# Shaping a minibinder against a SnoaL-like polyketide cyclase

The target, a SnoaL-like polyketide cyclase from Actinomycetota: MSDMGSGDRLDFDRTIHPDAINREAATEPSACRGRGPAAFWASAQWLRSAFPQVRHEVNHVVTESDLVVIHATMSGTHEGPFVLYGPDGEVRQAFAPTHKRFAVDQTHWFRMAQGLVVEHWASRDDMGMAEQLGWVPPSPMYLVRCARARRRAAAESRAQRDR

The starting design, a minibinder of 71 residues: MDPMTEYVNQWIKREARKGLRKAKATGSKKEVEKTKKFFLFQFLLFLDVFVFDPELAKELLKEFKELLALF

Predicted structure:
């Protein structure tokens, strides 16, 4: 069962190696890009900020050597802003909530060592998700909402860093 | 340029051509200019939201203005 949608912090500490790398975190907040359980937890919380009731339904699990491969359907509703970040941790892009539902298949790859996750990456259907969420094609009004969402997210990010 | 950004770039160009053809068919130069302003505003918003590389943004804006000038 995936911890990305509903796990608690203790489950992350028990399943994620202290040096684990999440290769999918490049556009996520800076807290998501470090190593270990704290970074994976931060990534899960970031995802839930846009999709508070996000769910992963596991369809298939395949194992080979030190790899666990999970085919899952990720689903949710776009209830919060979906915010993407640049290399310095700055807000680069925000998609205002559309309140549309989505469901997309993803394939998640976990490299294991001694029963712990040491590496994660994924194959995702980002364009299909964007279409379902109403991000593309964007109306002029939606573009205005996204620009406002980006400015809000950037202001919040600066305030948090200054504290 | 990522696939989502390229998709939106091409989509706005297609919508602009359709809207400008309709506006030109009315025979009103005022309607054509109003339509150009509308799509230019939408394109500038697109650049603000989707395009982070200033040099790419300049290239795309130049191409879009050339499209508008055809009408």

The site on the target includes a strand (Arg92, Gln93, Phe95), a helical patch (Met127, Ala130), a loop from Trp135 to Ser139, and a helical stretch from Pro140 to Arg151. At the start, binder helix 1 lies against the patch and the loop, while helix 2 and the loop after it meet the helical stretch and the strand.

All structures and binding outcomes here are computed predictions, and none is a laboratory measurement. Each variant is built on the working design, meaning the best one so far, and compared with it.

## The contact faces of the two binder helices

Q: What does M4Y, near the start of helix 1, do?

A: It comes out behind in the prediction. Binder Met4 rests against target Met127, Ala130 and Val136. Tyrosine keeps Val136 but trades the others for Phe95 and Trp135, hydrogen bonding to the Trp135 backbone. Contacts shift on helix 2 as well, where binder Val49 loses target Gln93 and Leu143. A flexible methionine may fit here with less disturbance than a rigid ring.

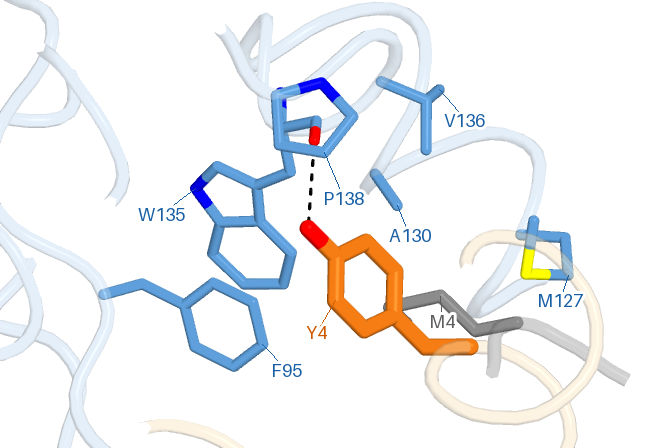
M4Y, with the old side chain gray, the new one orange, and target residues including Phe95, Met127, Trp135 and Val136 blue. These views use one predicted model apiece and draw its polar contacts as dashes; the description keeps to bonds found in a majority of the models.

Q: How does D48W in helix 2 fare?

A: The prediction puts it far behind. Binder Asp48 forms a salt bridge with target Arg150, and with tryptophan there the binder cannot be placed reliably. Exchanging a small, complementary charge for a bulky neutral ring is the likely cost.

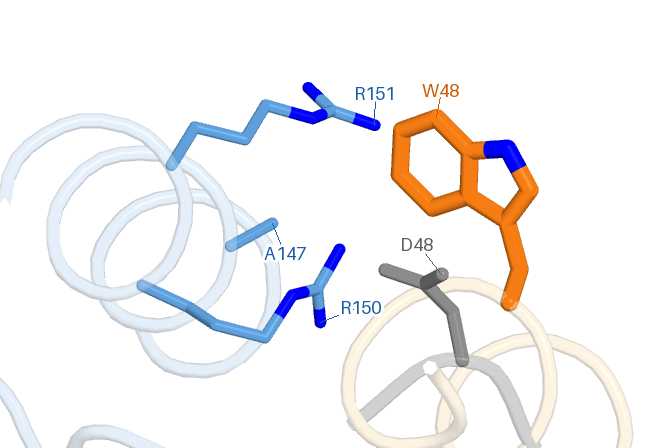
D48W beside target Ala147, Arg150 and Arg151.

Q: What happens when W11F in helix 1 is paired with F52P in the loop after helix 2?

A: The variant comes out about level, and neither change is kept. Binder Trp11 touches target Pro137 and Pro138, whereas the smaller phenylalanine reaches only Pro137. Binder Pro52 meets target Arg92 and Gln93, as Phe52 does. Elsewhere, binder Tyr7 gains target Pro137 and binder Phe38 loses Pro140, so gains and losses may cancel.

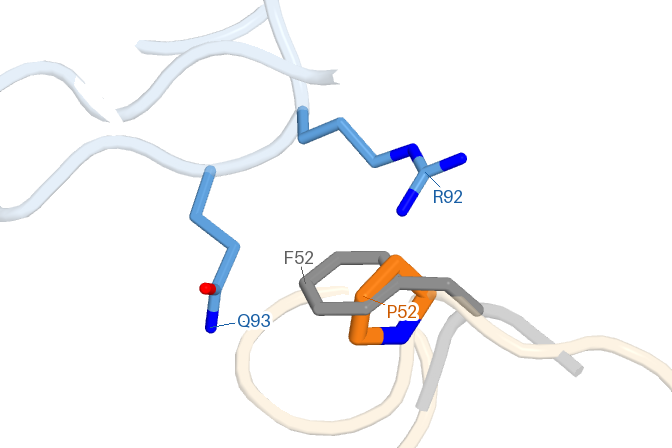
F52P, from the variant with W11F, beside target Arg92 and Gln93.

Q: And W11Y together with F52P?

A: This too is roughly a tie, so the starting sequence remains the working design. Binder Tyr11 keeps target Pro137 and lets go of Pro138, Pro52 stays against the target strand, and binder Phe38 again loses Pro140. Position 11 seems to accept different aromatic rings, though neither variant tests it alone.

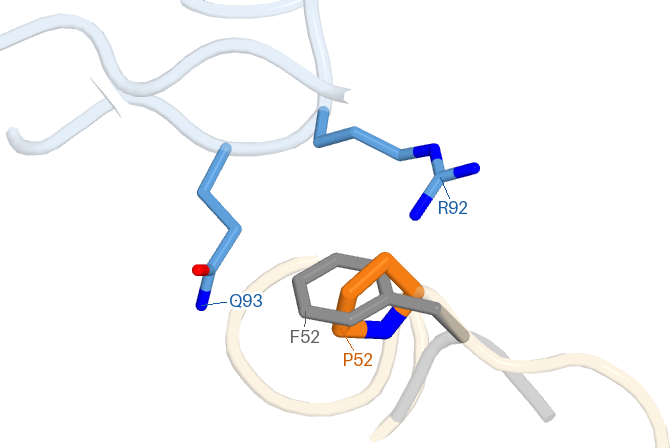
F52P, from the variant with W11Y, beside target Arg92 and Gln93.

Q: Where does V49F in helix 2 leave the design?

A: Far behind in the prediction. Binder Val49 nestles among target Leu143, Cys146 and Ala147 and makes a backbone hydrogen bond to Gln93. Phenylalanine keeps that bond but leaves Ala147 and spreads over Gln93, Ala94 and Phe95. Binder Leu45 loses target Val144, and binder Phe50 loses Leu143, suggesting that the ring wins its new contacts by displacing its neighbours.

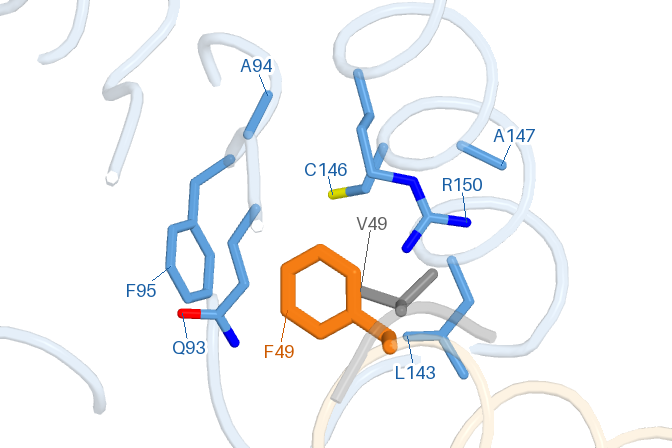
V49F among target residues including Gln93, Phe95, Leu143, Cys146 and Ala147.

Q: What about F50T, one position along?

A: This variant falls far behind. Binder Phe50 sits against target Phe95, Pro138 and Leu143, where strand, loop and helix meet. With threonine, the prediction finds no convincing arrangement of the complex. A short, polar side chain probably leaves this hydrophobic junction unfilled.

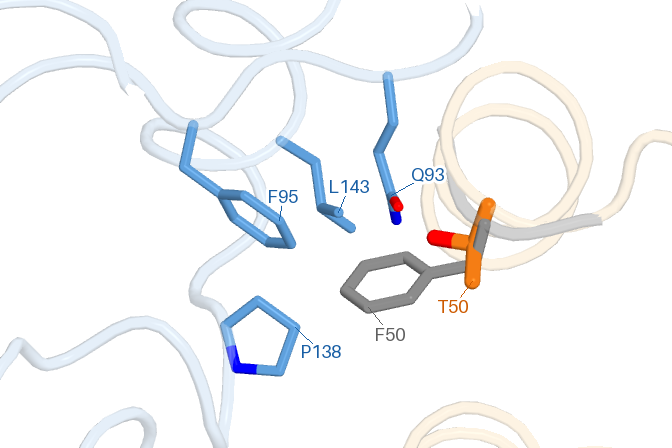
F50T laid onto the earlier design's pose, with target Gln93, Phe95, Pro138 and Leu143.

## Around target Met127 and Leu143

Q: What is the effect of P3E at the beginning of helix 1?

A: It comes out far ahead in the prediction and becomes the working design. Binder Pro3 only grazes target Met127, while Glu3 settles against it. Glutamate's methylene groups can lie on a methionine with the charge left in water, and an acidic residue suits the start of a helix. Either effect could contribute.

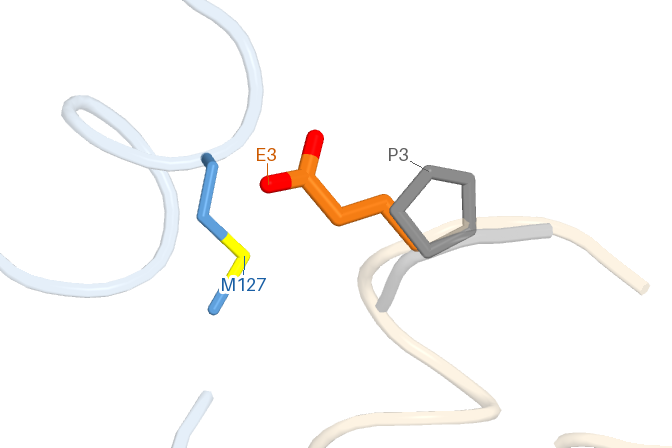
P3E next to target Met127.

Q: How does Y7D, a turn further along helix 1, compare?

A: It lands far behind. In the working design, binder Tyr7 covers target Met127 and Val136; with aspartate, the binder has no dependable placement. The change removes a broad ring and puts a charge by nonpolar side chains, which is probably costly.

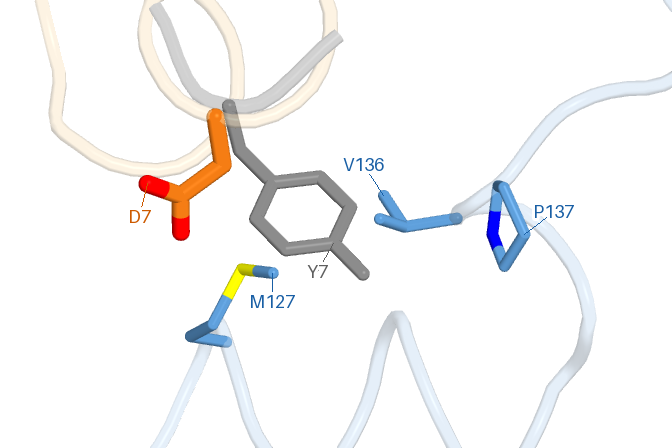
Y7D with target Met127, Val136 and Pro137.

Q: What do F43Y and L45A do together in helix 2?

A: The pair comes out ahead, and both changes join Glu3 in the working design. Binder position 43 has no consistent target contact before or after. Binder Leu45 touches target Leu143 and Val144, and alanine keeps only Leu143. Meanwhile binder Phe41 reaches Val144, and binder Gln42 hydrogen bonds to the backbone of target Pro138. The smaller residue may let the helix settle differently, but neither change can be credited alone.

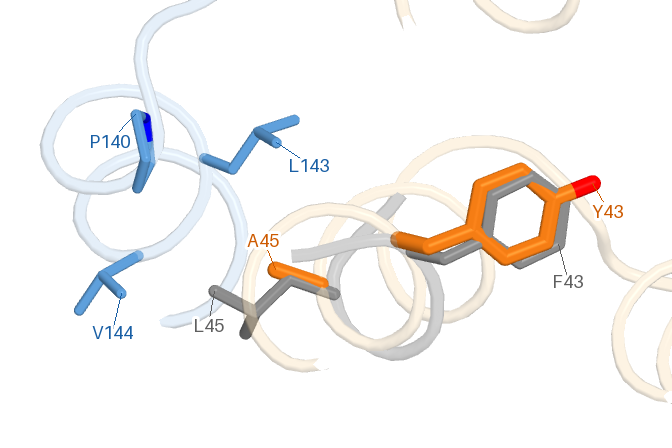
L45A and F43Y, with target Pro140, Leu143 and Val144.

Q: How does Y7L in helix 1 turn out?

A: The prediction places it far behind. Binder Tyr7 lies across target Met127 and Val136, and the leucine variant yields no well-defined complex. Since both aspartate and leucine fall short, avoiding a charge is apparently not enough. The position seems to need tyrosine's reach or flat shape.

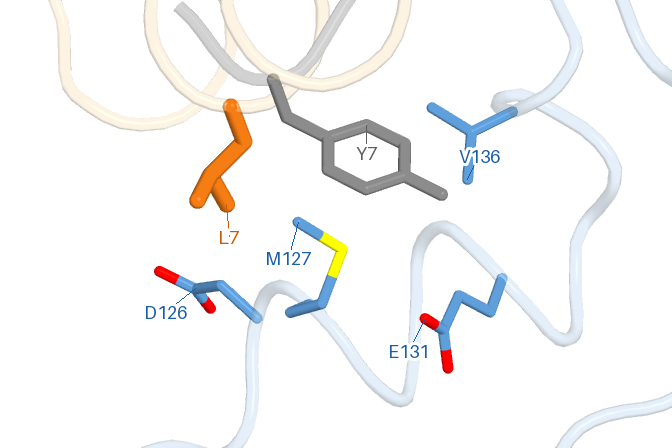
Y7L with target Asp126, Met127, Glu131 and Val136.

## The binder loop and the target strand

Q: What follows from F52V in the binder loop?

A: The variant comes out far behind. Binder Phe52 leans on target Arg92 and Gln93, while valine reaches only Arg92. An aromatic ring can lie along the long side chains of both, and a short, branched residue probably cannot span them.

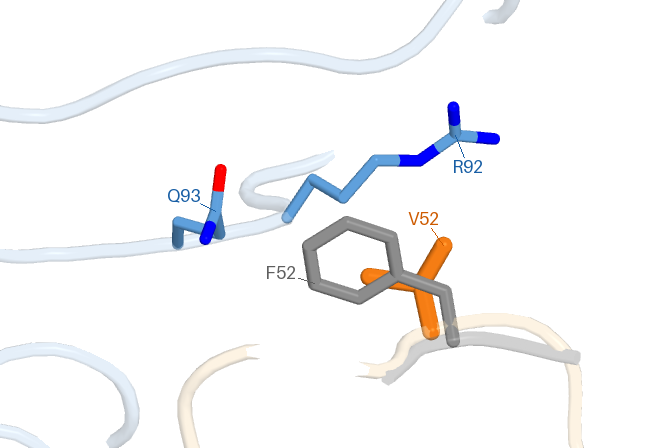
F52V beside target Arg92 and Gln93.

Q: And F52P on its own?

A: It also ends far behind in the prediction. Proline still touches target Arg92 and Gln93, though binder Phe41 loses target Val144. These contacts hardly explain so large a drop. The same change is about neutral in the starting design when paired with W11F or W11Y, so its effect appears to depend on the surrounding sequence.

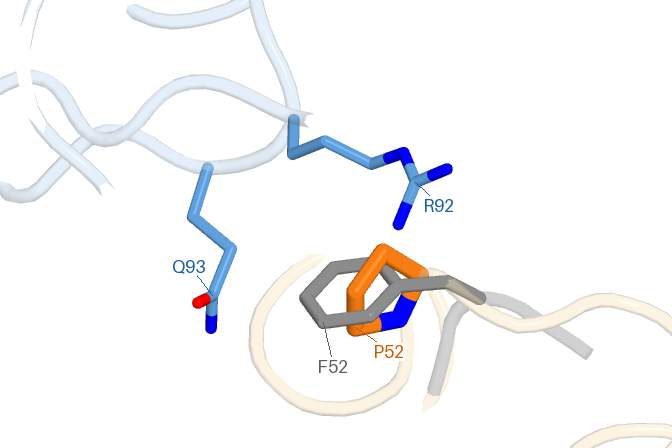
F52P beside target Arg92 and Gln93.

## The target helices and the loop between them

Q: What does A45H in helix 2 do?

A: It comes out behind. Binder Ala45 touches target Leu143, and histidine extends to Val144 as well. An added contact need not help: a larger, partly polar ring may be a poor match for these aliphatic side chains.

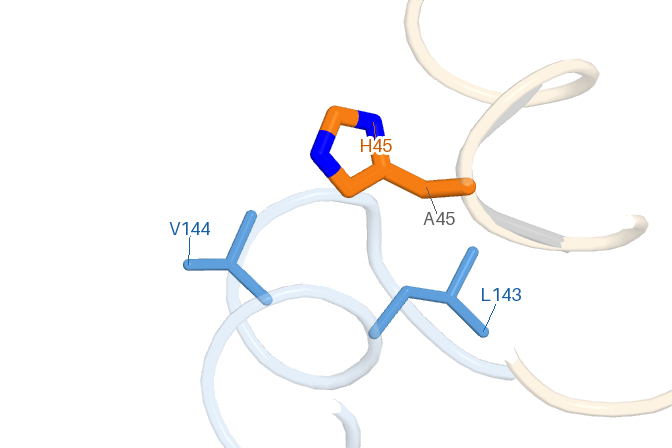
A45H against target Leu143 and Val144.

Q: How do M4L in helix 1 and F41W in helix 2 fare as a pair?

A: Together they fall far behind. Binder Met4 now contacts target Phe95, Met127, Ala130, Trp135 and Val136, of which leucine retains only Phe95 and Met127. Binder Trp41 meets target Pro140 and Val144 just as Phe41 does, and binder Gln42 loses its hydrogen bond to the Pro138 backbone. The shrunken footprint at position 4 is a plausible cause, but W41's extra bulk could matter too.

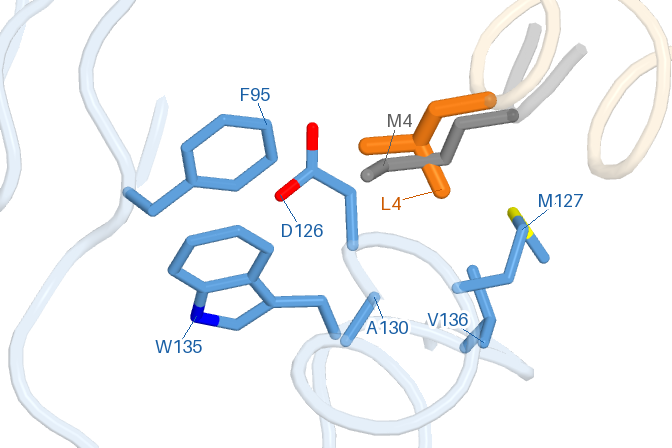
M4L among target residues including Phe95, Met127, Ala130, Trp135 and Val136.

Q: Where does V49I in helix 2 land?

A: Far behind the working design. Like valine, isoleucine touches target Leu143, Cys146 and Ala147 and keeps the backbone hydrogen bond to Gln93, so the contacts do not explain the result. Taken with V49F, it suggests there is little room here for anything larger than valine.

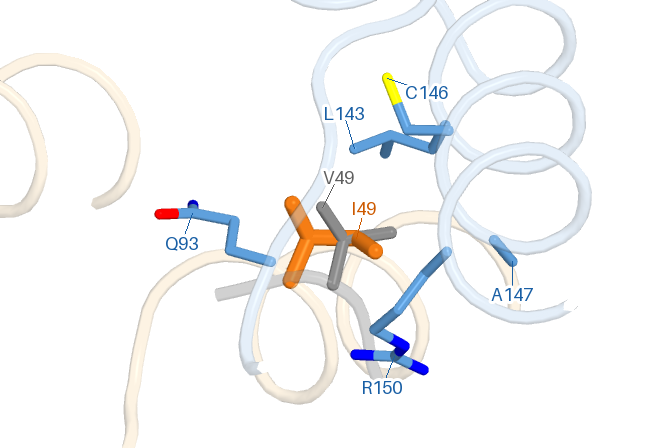
V49I with target Gln93, Leu143, Cys146, Ala147 and Arg150.

Q: What happens with D48E, just beside it?

A: The prediction puts it behind. Binder Asp48 has both a salt bridge and a backbone hydrogen bond with target Arg150. Glutamate loses that hydrogen bond, but pairs with Arg150 and Arg151 and touches Ala147. Because the charge is unchanged, the shorter acid presumably offers the better geometry.

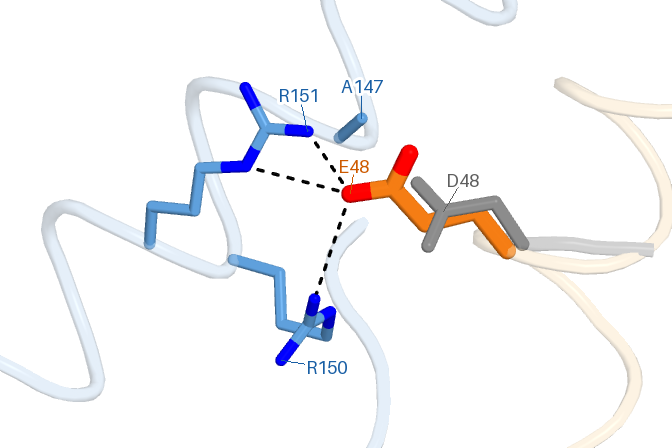
D48E beside target Ala147, Arg150 and Arg151.

Q: How does Q42Y in helix 2 compare?

A: It comes out ahead in the prediction and is kept. Binder Gln42 touches target Pro140 and hydrogen bonds to the Pro138 backbone. Tyrosine preserves both interactions and adds Ser139 and Leu143, although binder Trp11 loses Pro138 and binder Phe41 loses Val144. The gain may come from combining a hydrogen bond donor with a broad packing surface.

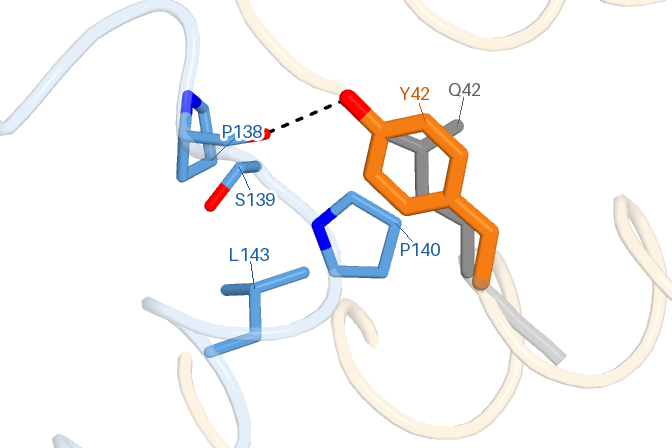
Q42Y with target Pro138, Ser139, Pro140 and Leu143.

## The whole interface

The best design overall carries P3E, Q42Y, F43Y and L45A. It comes out far ahead of the start, with a confidently predicted interface.

Its sequence: MDEMTEYVNQWIKREARKGLRKAKATGSKKEVEKTKKFFLFYYLAFLDVFVFDPELAKELLKEFKELLALF

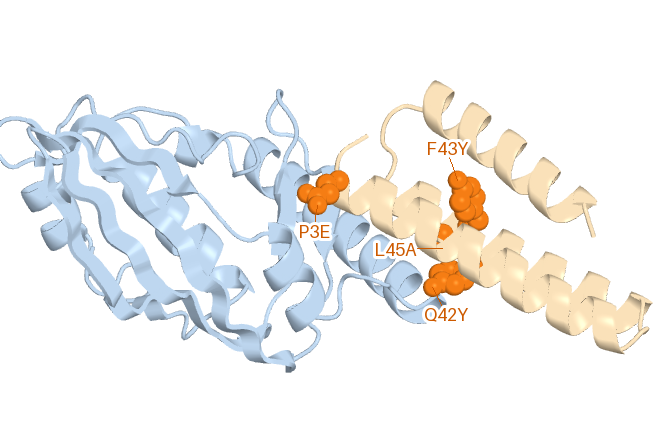
The final complex, with the target pale blue, the binder pale orange and the side chains that differ from the start as orange spheres.

On binder helix 1, the predictions favor covering target Met127 and Val136 with a flexible methionine at position 4 and a tyrosine at 7, supported by Val8. Glutamate is strongly preferred to proline at 3. Position 11, against target Pro137, appears more forgiving among aromatic residues, on the evidence of paired changes only.

On helix 2, they favor a tyrosine at 42 that both packs and hydrogen bonds to the target loop, and probably a small residue at 45, against target Leu143. They also favor aspartate at 48 for target Arg150, a compact valine at 49, and phenylalanine at 50 for target Phe95 and Leu143. In the binder loop, phenylalanine at 52 suits target Arg92 and Gln93.

The predictions argue against replacing the rings at binder positions 7, 50 and 52 with smaller side chains, and against adding bulk at 4, 45, 48 or 49. Even conservative changes at 48 and 49 lose ground, so predicted binding to this target seems to depend more on side chains of fitting size and shape than on extra contacts.